Q: What is the target?

A: A glutaredoxin from Gammaproteobacteria, or possibly one domain of it.

Q: Here is its sequence: MPKVIIYSKAHCPYCDMAKEFFTEKNISFEEIRIDLDADKRDEMLRLSNNRRTVPQIFINGQSIGGYDDLIALSKSGKLNELLQ

And here is the starting antibody Fv, numbered sequentially along each chain: VH: EVQLVESGGGLVQPGGSLRLSCEASEIDLELFLMNWVRQAPGKGLEWVSIIQSNGKTNYADSVKGRFTISRDNSKNTMYLQMNSLRAEDTAVYYCARAQGDGALKFWGQGTLVTVSS VL: QSVLTQPPSVSAAPGQKVTISCSGSSSISDSAGFSWYQQLPGTAPKLLIYDNDERPSGIPDRFSGSKSGTSATLGITGLQTGDEADYYCGTADDSGTVIVFGGGTKLTVL

In silico complex, binder last:
């Protein structure tokens, strides 16, 4: 199962960049639109420990944070470990 | 703490050129959407240009073809090359970092560009 | 012909409430997220509200935002003399890479 979940909204350039990141690596993800479902916004806040910005990225249930955190993990090489 | 520091402003004659710099601390500029926003004396905010993490750029129509935004990742610095300057380009120029939804969360203190004969 | 239109000024007494409107033209997407910026005299703008109604850390809850269609409203309660500033609404185009600001509203606390 792909274990990547991205919480997003419309008109969110960092959300688009996060999705492009996984797409370019041929990694599937589930997108959860918090602008379309208020319950999903509450879910994001709870699971991310009250982080209010999108995107919020989860890999195998672990909160990664936003786009900047994703890229930092990629540059350090730790992202590959999380994806296994 | 995140800090953005602009420099390179000054007095220049119409038709002249200047290069503005925005140096960042505590963040890697290459990870973010970085913007230039200007404010003419006594006037409102006007968006000028954006550079994305992948290097794609966009410009306000008023500066397109005259201004070039760029980034040097090794120096963690963003630039605005301003050519063919006009009196209406006189403004304080801010660099600003967008947060996840595009809103401009972090701003420098600005650098003044005066275009005058 | 501004894409975002704000009143040029508003005023209210200390302790009162004020609202500042930001009316979007028909070119503004119904799903656009609005931001609000405070600019105190002689300083850089500061983000007060993003995504219509969210406050960044450190912004007191007496600042609030709302959206109706293509228009946004900033509310400020418990006005203080330190709130005298220019206030700008902002939004992005459909691509998220072109930013538009309103013309600004000068708040005077009398």
């Amino acid at each position: 199962m792909p274990k990547v979940i991205i919480y997003s909204k419309a008109h969110c350039p960092y959300c688009d960049m996060a999705k492009e990141f996984f797409t370019e690596k041929n990694i599937s993800f589930e997108e959860i639109r918090i602008d379309l479902d208020a319950d999903k916004r509450d879910e994001m806040l709870r699971l991310s420990n009250n982080r209010r910005t999108v995107p919020q990225i989860f890999i195998n249930g672990q909160s990664i944070g936003g786009y900047d955190d994703l890229i930092a993990l990629s540059k350090s090489g730790k992202l590959n470990e999380l994806l296994q | 703490e995140v800090q953005l520091v602009e420099s390179g402003g000054g007095l220049v004659q119409p038709g002249g050129s200047l290069r503005l710099s925005c140096e960042a601390s505590e963040i890697d500029l290459e990870l973010f959407l970085m913007n230039w926003v200007r404010q003419a004396p006594g006037k409102g905010l006007e968006w000028v240009s954006i550079i994305q993490s992948n290097g794609k750029t966009n410009y306000a129509d008023s500066v397109k073809g005259r201004f070039t935004i760029s980034r040097d990742n090794s120096k963690n610095t963003m630039y605005l090359q301003m050519n063919s300057l006009r009196a209406e380009d006189t403004a304080v120029y801010y660099c600003a970092r967008a947060q996840g939804d595009g809103a401009l969360k972090f701003w420098g203190q600005g650098t003044l560009v005066t275009v005058s004969s | 012909q501004s894409v975002l239109t704000q009143p040029p000024s508003v005023s209210a007494a200390p302790g009162q409430k004020v609202t500042i409107s930001c009316s979007g033209s028909s070119s503004i997407s119904d799903s656009a997220g609005f931001s609000w910026y405070q600019q105190l005299p002689g300083t850089a703008p500061k983000l007060l509200i993003y995504d219509n109604d969210e406050r960044p850390s450190g912004i007191p809850d007496r600042f609030s935002g709302s959206k109706s269609g293509t228009s946004a409203t900033l509310g400020i309660t418990g006005l203080q003399t330190g709130d005298e500033a220019d206030y700008y609404c902002g939004t992005a185009d459909d691509s998220g890479t072109v930013i538009v600001f309103g013309g600004g509203t000068k708040l005077t606390v009398l």

Where is the site?

A: It spans the target's helical residues P13, Y14, M17, R41, Y67, D68, D69 and I71, and its loop residues K9, H11, R52, T53, V54 and G66. All structures and outcomes here come from prediction rather than measurement, so real binding may differ.

Q: What does heavy-chain L to R at position 33, in CDR-H1, do?

A: It is expected to reduce affinity. Neither this variant nor the starting design has a reliable pose, so contacts cannot explain why. The start remains the incumbent, the best design so far.

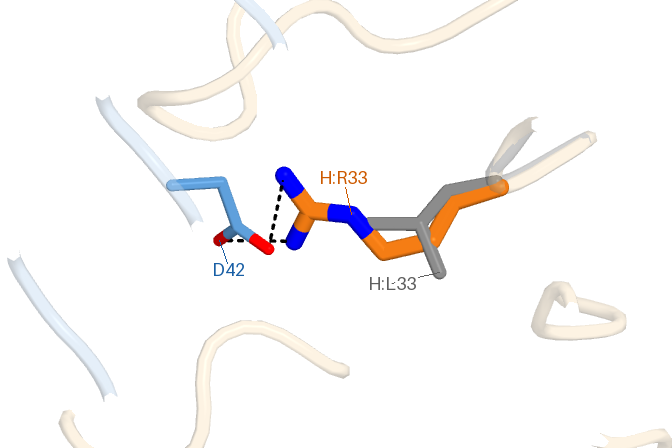
Heavy-chain L to R at position 33 near target D42, with the old side chain gray, the new one orange and the target blue. In every panel, a dashed line is a polar contact in that particular model; some don't hold up in repeat predictions, and the text doesn't count them.

Q: And heavy-chain L to S at position 33?

A: Predicted binding is weaker, and the pose is still uncertain. With both a charged and a small polar replacement faring worse, leucine's hydrophobicity may matter.

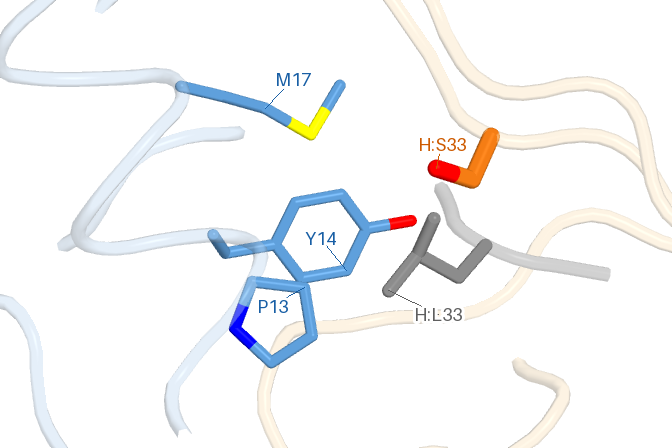
Heavy-chain L to S at position 33, with target P13, Y14 and M17.

Q: What about heavy-chain A to L at position 98, in CDR-H3?

A: This is a better predicted binder and becomes the incumbent. A defined pose emerges, with the leucine's backbone hydrogen-bonding to target Y14. Alanine has the same backbone, so the larger side chain presumably helps seat the loop.

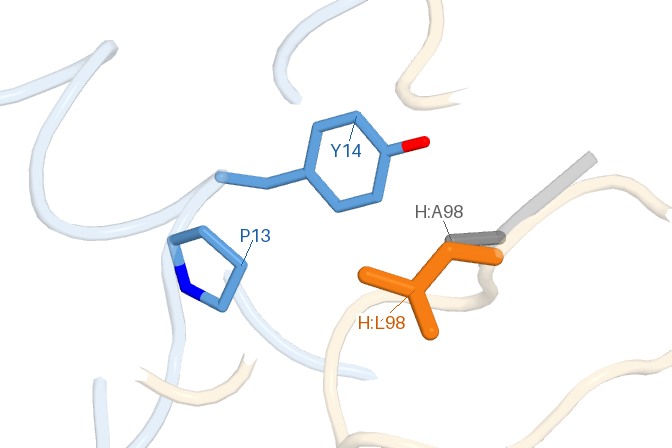
Heavy-chain A to L at position 98, with target P13 and Y14.

Q: Heavy-chain E to S at position 30, in CDR-H1?

A: Predicted binding is about the same, so the incumbent stays. The glutamate forms a salt bridge with target K75, while serine makes no lasting contact. That bridge seems to contribute little overall.

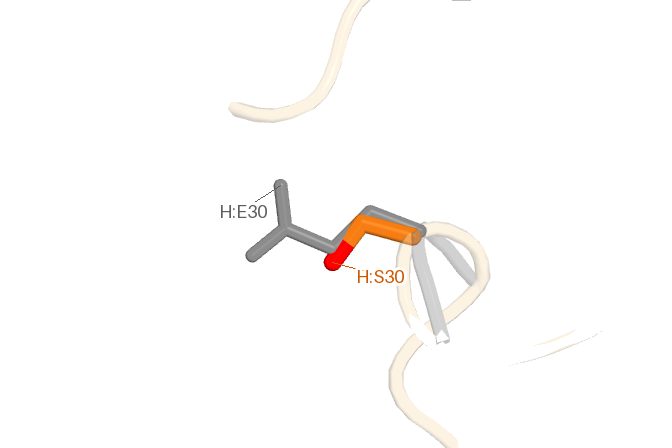
Heavy-chain E to S at position 30, with no target residue close enough to show.

Q: How does heavy-chain D to E at position 101, in CDR-H3, fare?

A: It is predicted to be tolerated, without a gain, and is not kept. Aspartate only grazes target K9, whereas the longer glutamate lies against it and forms a salt bridge. Exposed charge pairs often add little, since both partners must give up water.

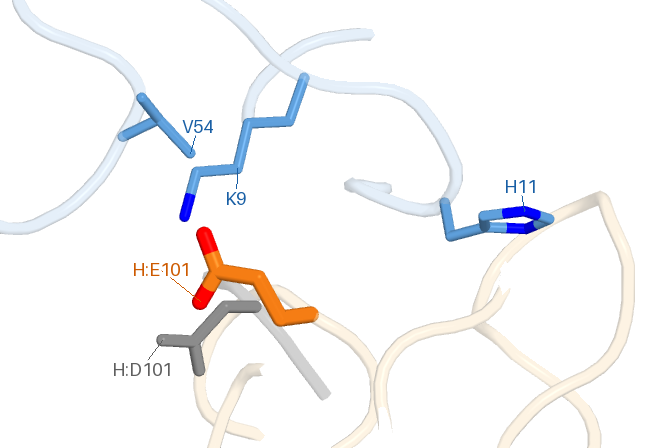
Heavy-chain D to E at position 101, with target K9, H11 and V54.

Q: What about three heavy-chain mutations together: Q to A at position 99, G to S at position 100 and D to E at position 101?

A: The combination is predicted to boost binding, and all three carry forward. The pose shifts. Where glycine only brushes target Y14 and V54, serine rests against Y14 and Y67 and makes a backbone hydrogen bond to D68. Alanine, like the glutamine before it, makes little contact. The glutamate leaves target K9 for the like charges of D68 and D69.

Heavy-chain L31 trades packing on target I71 for a backbone hydrogen bond to Y67. Heavy-chain F32 moves from target D68 to Y67, heavy-chain S53 meets target M17, and heavy-chain E30 loses its salt bridge. A closer fit around the tyrosines may explain the gain, but no single mutation can take the credit.

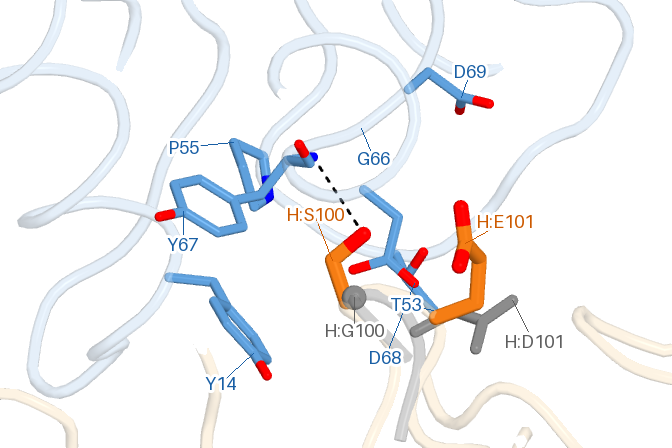
Heavy-chain G to S at position 100 and D to E at position 101, with target Y14, Y67, D68 and D69.

Q: And heavy-chain N to Y at position 58, L to H at position 98 and E to D at position 101, combined?

A: Predicted binding is much weaker. Position 58, in CDR-H2, has no stable contact either way. Histidine keeps leucine's hydrogen bond and packing with target Y14, and aspartate withdraws from the target's acids. Heavy-chain S100 loses its backbone bond to target D68, which may matter, but the three effects cannot be separated.

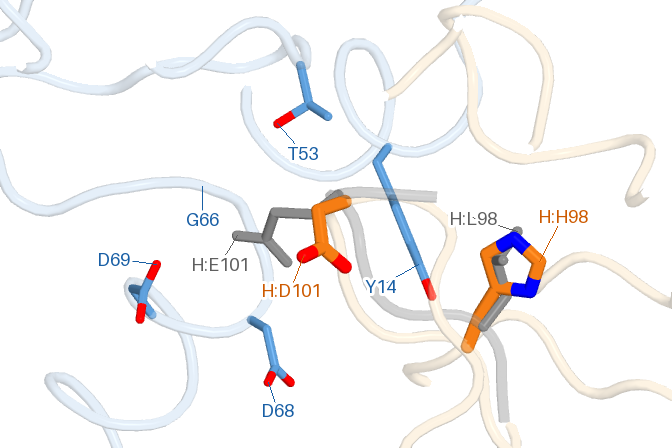
Heavy-chain L to H at position 98 and E to D at position 101, with target Y14, D68 and D69.

Q: Heavy-chain F to N at position 32, in CDR-H1?

A: That is predicted to be damaging. Phenylalanine lies against target Y67, while asparagine merely skims Y14. The pose shifts, and heavy-chain S100 loses its hold on target Y67 and D68. New light-chain contacts with target H11 and K9 apparently cannot make up for the aromatic ring.

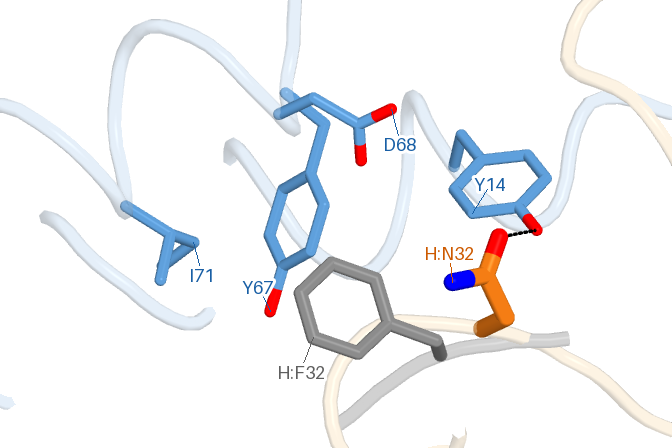
Heavy-chain F to N at position 32, with target Y14, Y67, D68 and I71.

Q: What happens with light-chain D to W at position 51, in CDR-L2?

A: It yields a poorer predicted binder. Aspartate lightly touches target R52 and T53, and tryptophan only R52. The pose moves, again separating heavy-chain S100 from target Y67 and D68. The double ring may be too bulky.

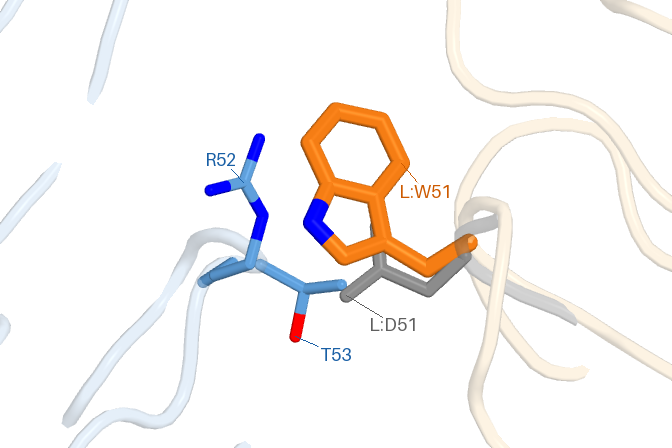
Light-chain D to W at position 51, with target R52 and T53.

Q: And light-chain D to Y at position 51?

A: Expected affinity is essentially unchanged, so the aspartate stays. Tyrosine makes fuller contact with target R52 and T53, and light-chain E54 gains a salt bridge to that arginine. A single ring seems to fit, but brings no net benefit.

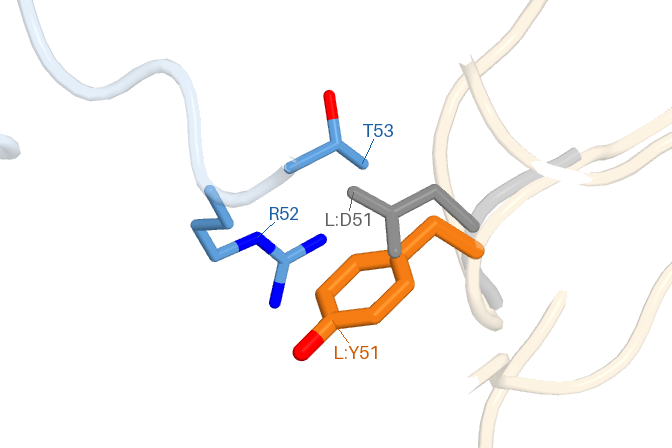
Light-chain D to Y at position 51, with target R52 and T53.

Q: What about heavy-chain L to Y at position 98?

A: It is predicted to diminish binding. Tyrosine keeps leucine's contacts with target Y14 and adds P13, but the pose shifts. Despite gains elsewhere, heavy-chain L31 and F32 let go of target Y67, and heavy-chain S53 leaves target M17. The ring probably fits only by displacing the binder.

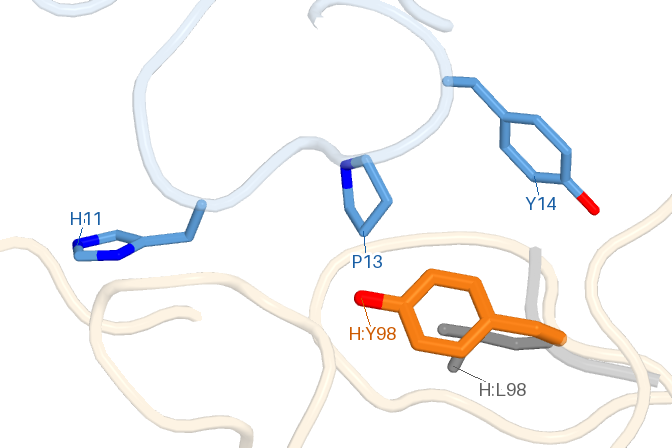
Heavy-chain L to Y at position 98, with target H11, P13 and Y14.

Q: What does heavy-chain E to S at position 30 do in the current incumbent?

A: Here it is expected to enhance affinity, and it is kept. Neither residue holds a steady contact. Target K75 swaps a salt bridge with heavy-chain D28 for a backbone hydrogen bond with heavy-chain E26, which does not clearly explain the gain. One difference from the earlier attempt is that the glutamate now has no salt bridge to lose.

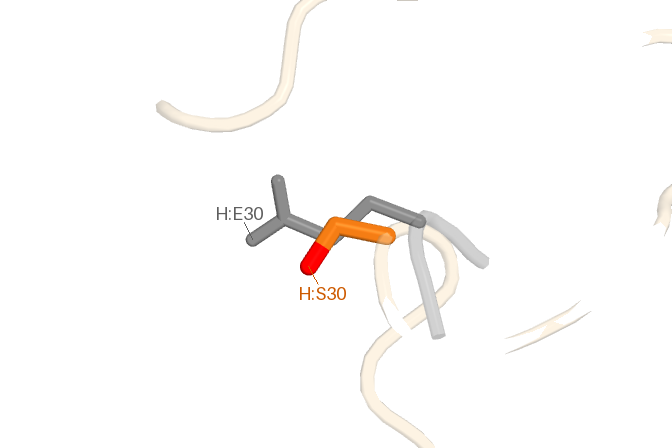
Heavy-chain E to S at position 30, with no target residue within range.

Q: Heavy-chain A to K at position 99?

A: This variant is a far poorer predicted binder. Alanine sits lightly by target Y14 and D68, while lysine grazes only Y14 and forms no salt bridge. Heavy-chain E101 pairs with target K9, but heavy-chain S100 comes off both target tyrosines. The long, charged side chain may distort the loop.

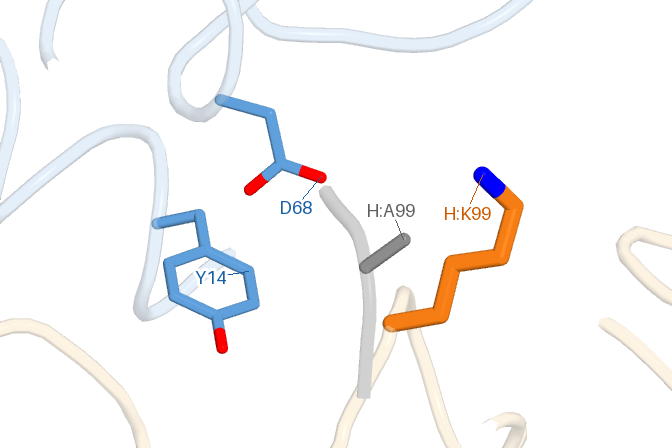
Heavy-chain A to K at position 99, with target Y14 and D68.

Q: How about heavy-chain L to Y at position 33?

A: It is expected to reduce affinity sharply. Leucine nestles against target P13 and Y14. Tyrosine keeps the backbone hydrogen bond to Y14 but packs against P13 and M17 instead. The pose shifts toward new light-chain contacts, while heavy-chain F32 loses target I71 and heavy-chain S100 loses target Y14. Given the arginine and serine results, this spot seems to suit a medium-sized nonpolar side chain.

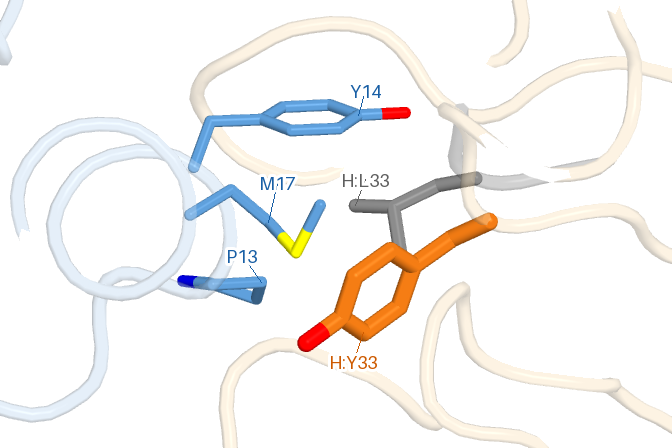
Heavy-chain L to Y at position 33, with target P13, Y14 and M17.

Q: And heavy-chain S to F at position 53, in CDR-H2?

A: The mutation is predicted to be highly damaging. Serine rests on target M17, and phenylalanine extends that contact to E20. Meanwhile, heavy-chain S100 loses both hydrogen bonds with target D68. The ring's bulk may pry that part of the interface open.

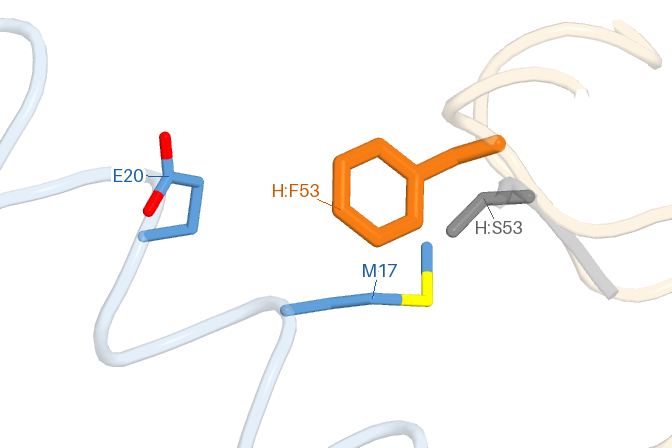
Heavy-chain S to F at position 53, with target M17 and E20.

Q: Light-chain S to D at position 31, in CDR-L1?

A: Predicted binding is stronger, making this the incumbent. Serine has no persistent contact, whereas aspartate just reaches target R41. Attraction between opposite charges is a plausible reason, though no salt bridge forms. Heavy-chain E26 loses its bond to target K75, which is evidently dispensable.

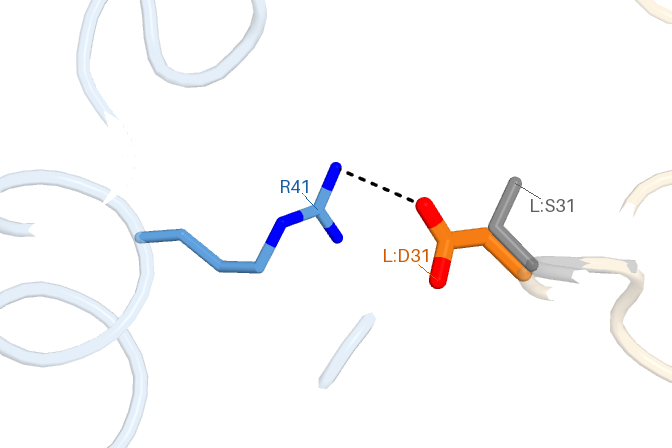
Light-chain S to D at position 31, with target R41.

Q: What about heavy-chain L to V at position 98?

A: It is predicted to diminish binding. Valine keeps the hydrogen bond and packing with target Y14, and heavy-chain S100 even gains packing against target D68, so the contacts do not explain the loss. Since alanine and tyrosine also trail leucine, exact size and shape probably matter.

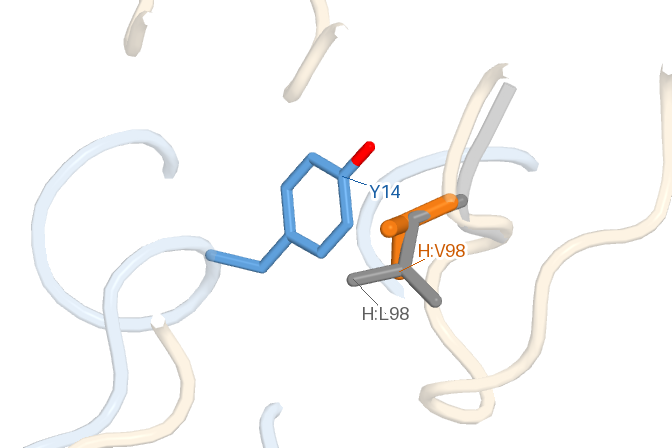
Heavy-chain L to V at position 98, with target Y14.

Q: Which design comes out best overall?

A: The last incumbent, a far better predicted binder than the start, with a confidently modelled interface. It carries heavy-chain S30, L98, A99, S100 and E101, and light-chain D31.

Its sequence is: VH: EVQLVESGGGLVQPGGSLRLSCEASEIDLSLFLMNWVRQAPGKGLEWVSIIQSNGKTNYADSVKGRFTISRDNSKNTMYLQMNSLRAEDTAVYYCARLASEGALKFWGQGTLVTVSS VL: QSVLTQPPSVSAAPGQKVTISCSGSSSISDDAGFSWYQQLPGTAPKLLIYDNDERPSGIPDRFSGSKSGTSATLGITGLQTGDEADYYCGTADDSGTVIVFGGGTKLTVL

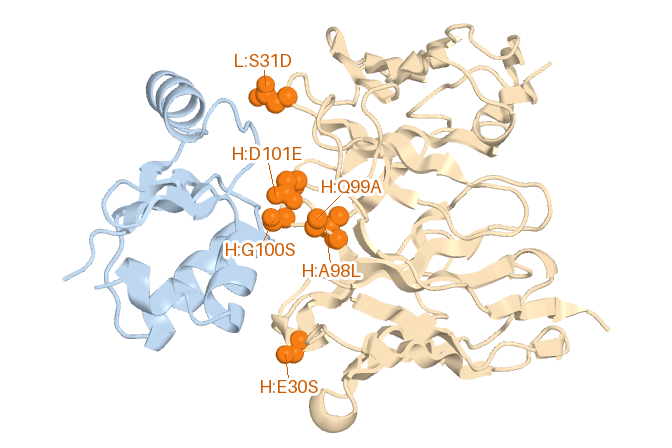
The final complex, with the target pale blue, the binder pale orange and the changed side chains as orange spheres.

Q: What does this target want from a binder?

A: The predictions favor a close fit around target Y14 and Y67. That means leucines at heavy-chain 33 and 98, each packing against Y14 and bonding to it through the backbone, and an aromatic ring at heavy-chain 32 against both tyrosines and I71. Heavy-chain S100 touches both tyrosines and hydrogen-bonds with target D68, contacts that several poorer variants lose in part. Small residues appear to suit heavy-chain 53 and 99, and serine suits heavy-chain 30.

Complementary charges surround this core. Heavy-chain R97 pairs with target D68, light-chain D51 and D53 pair with target R52, and light-chain D31 lies near target R41, although tyrosine also serves at light-chain 51.

The predictions disfavor aromatic bulk at heavy-chain 33, 53 and 98, arginine or serine at heavy-chain 33, smaller residues at heavy-chain 98, lysine at heavy-chain 99 and tryptophan at light-chain 51. Extra contacts at the edge do not seem to repay loosening the hold on target Y14, Y67 and D68.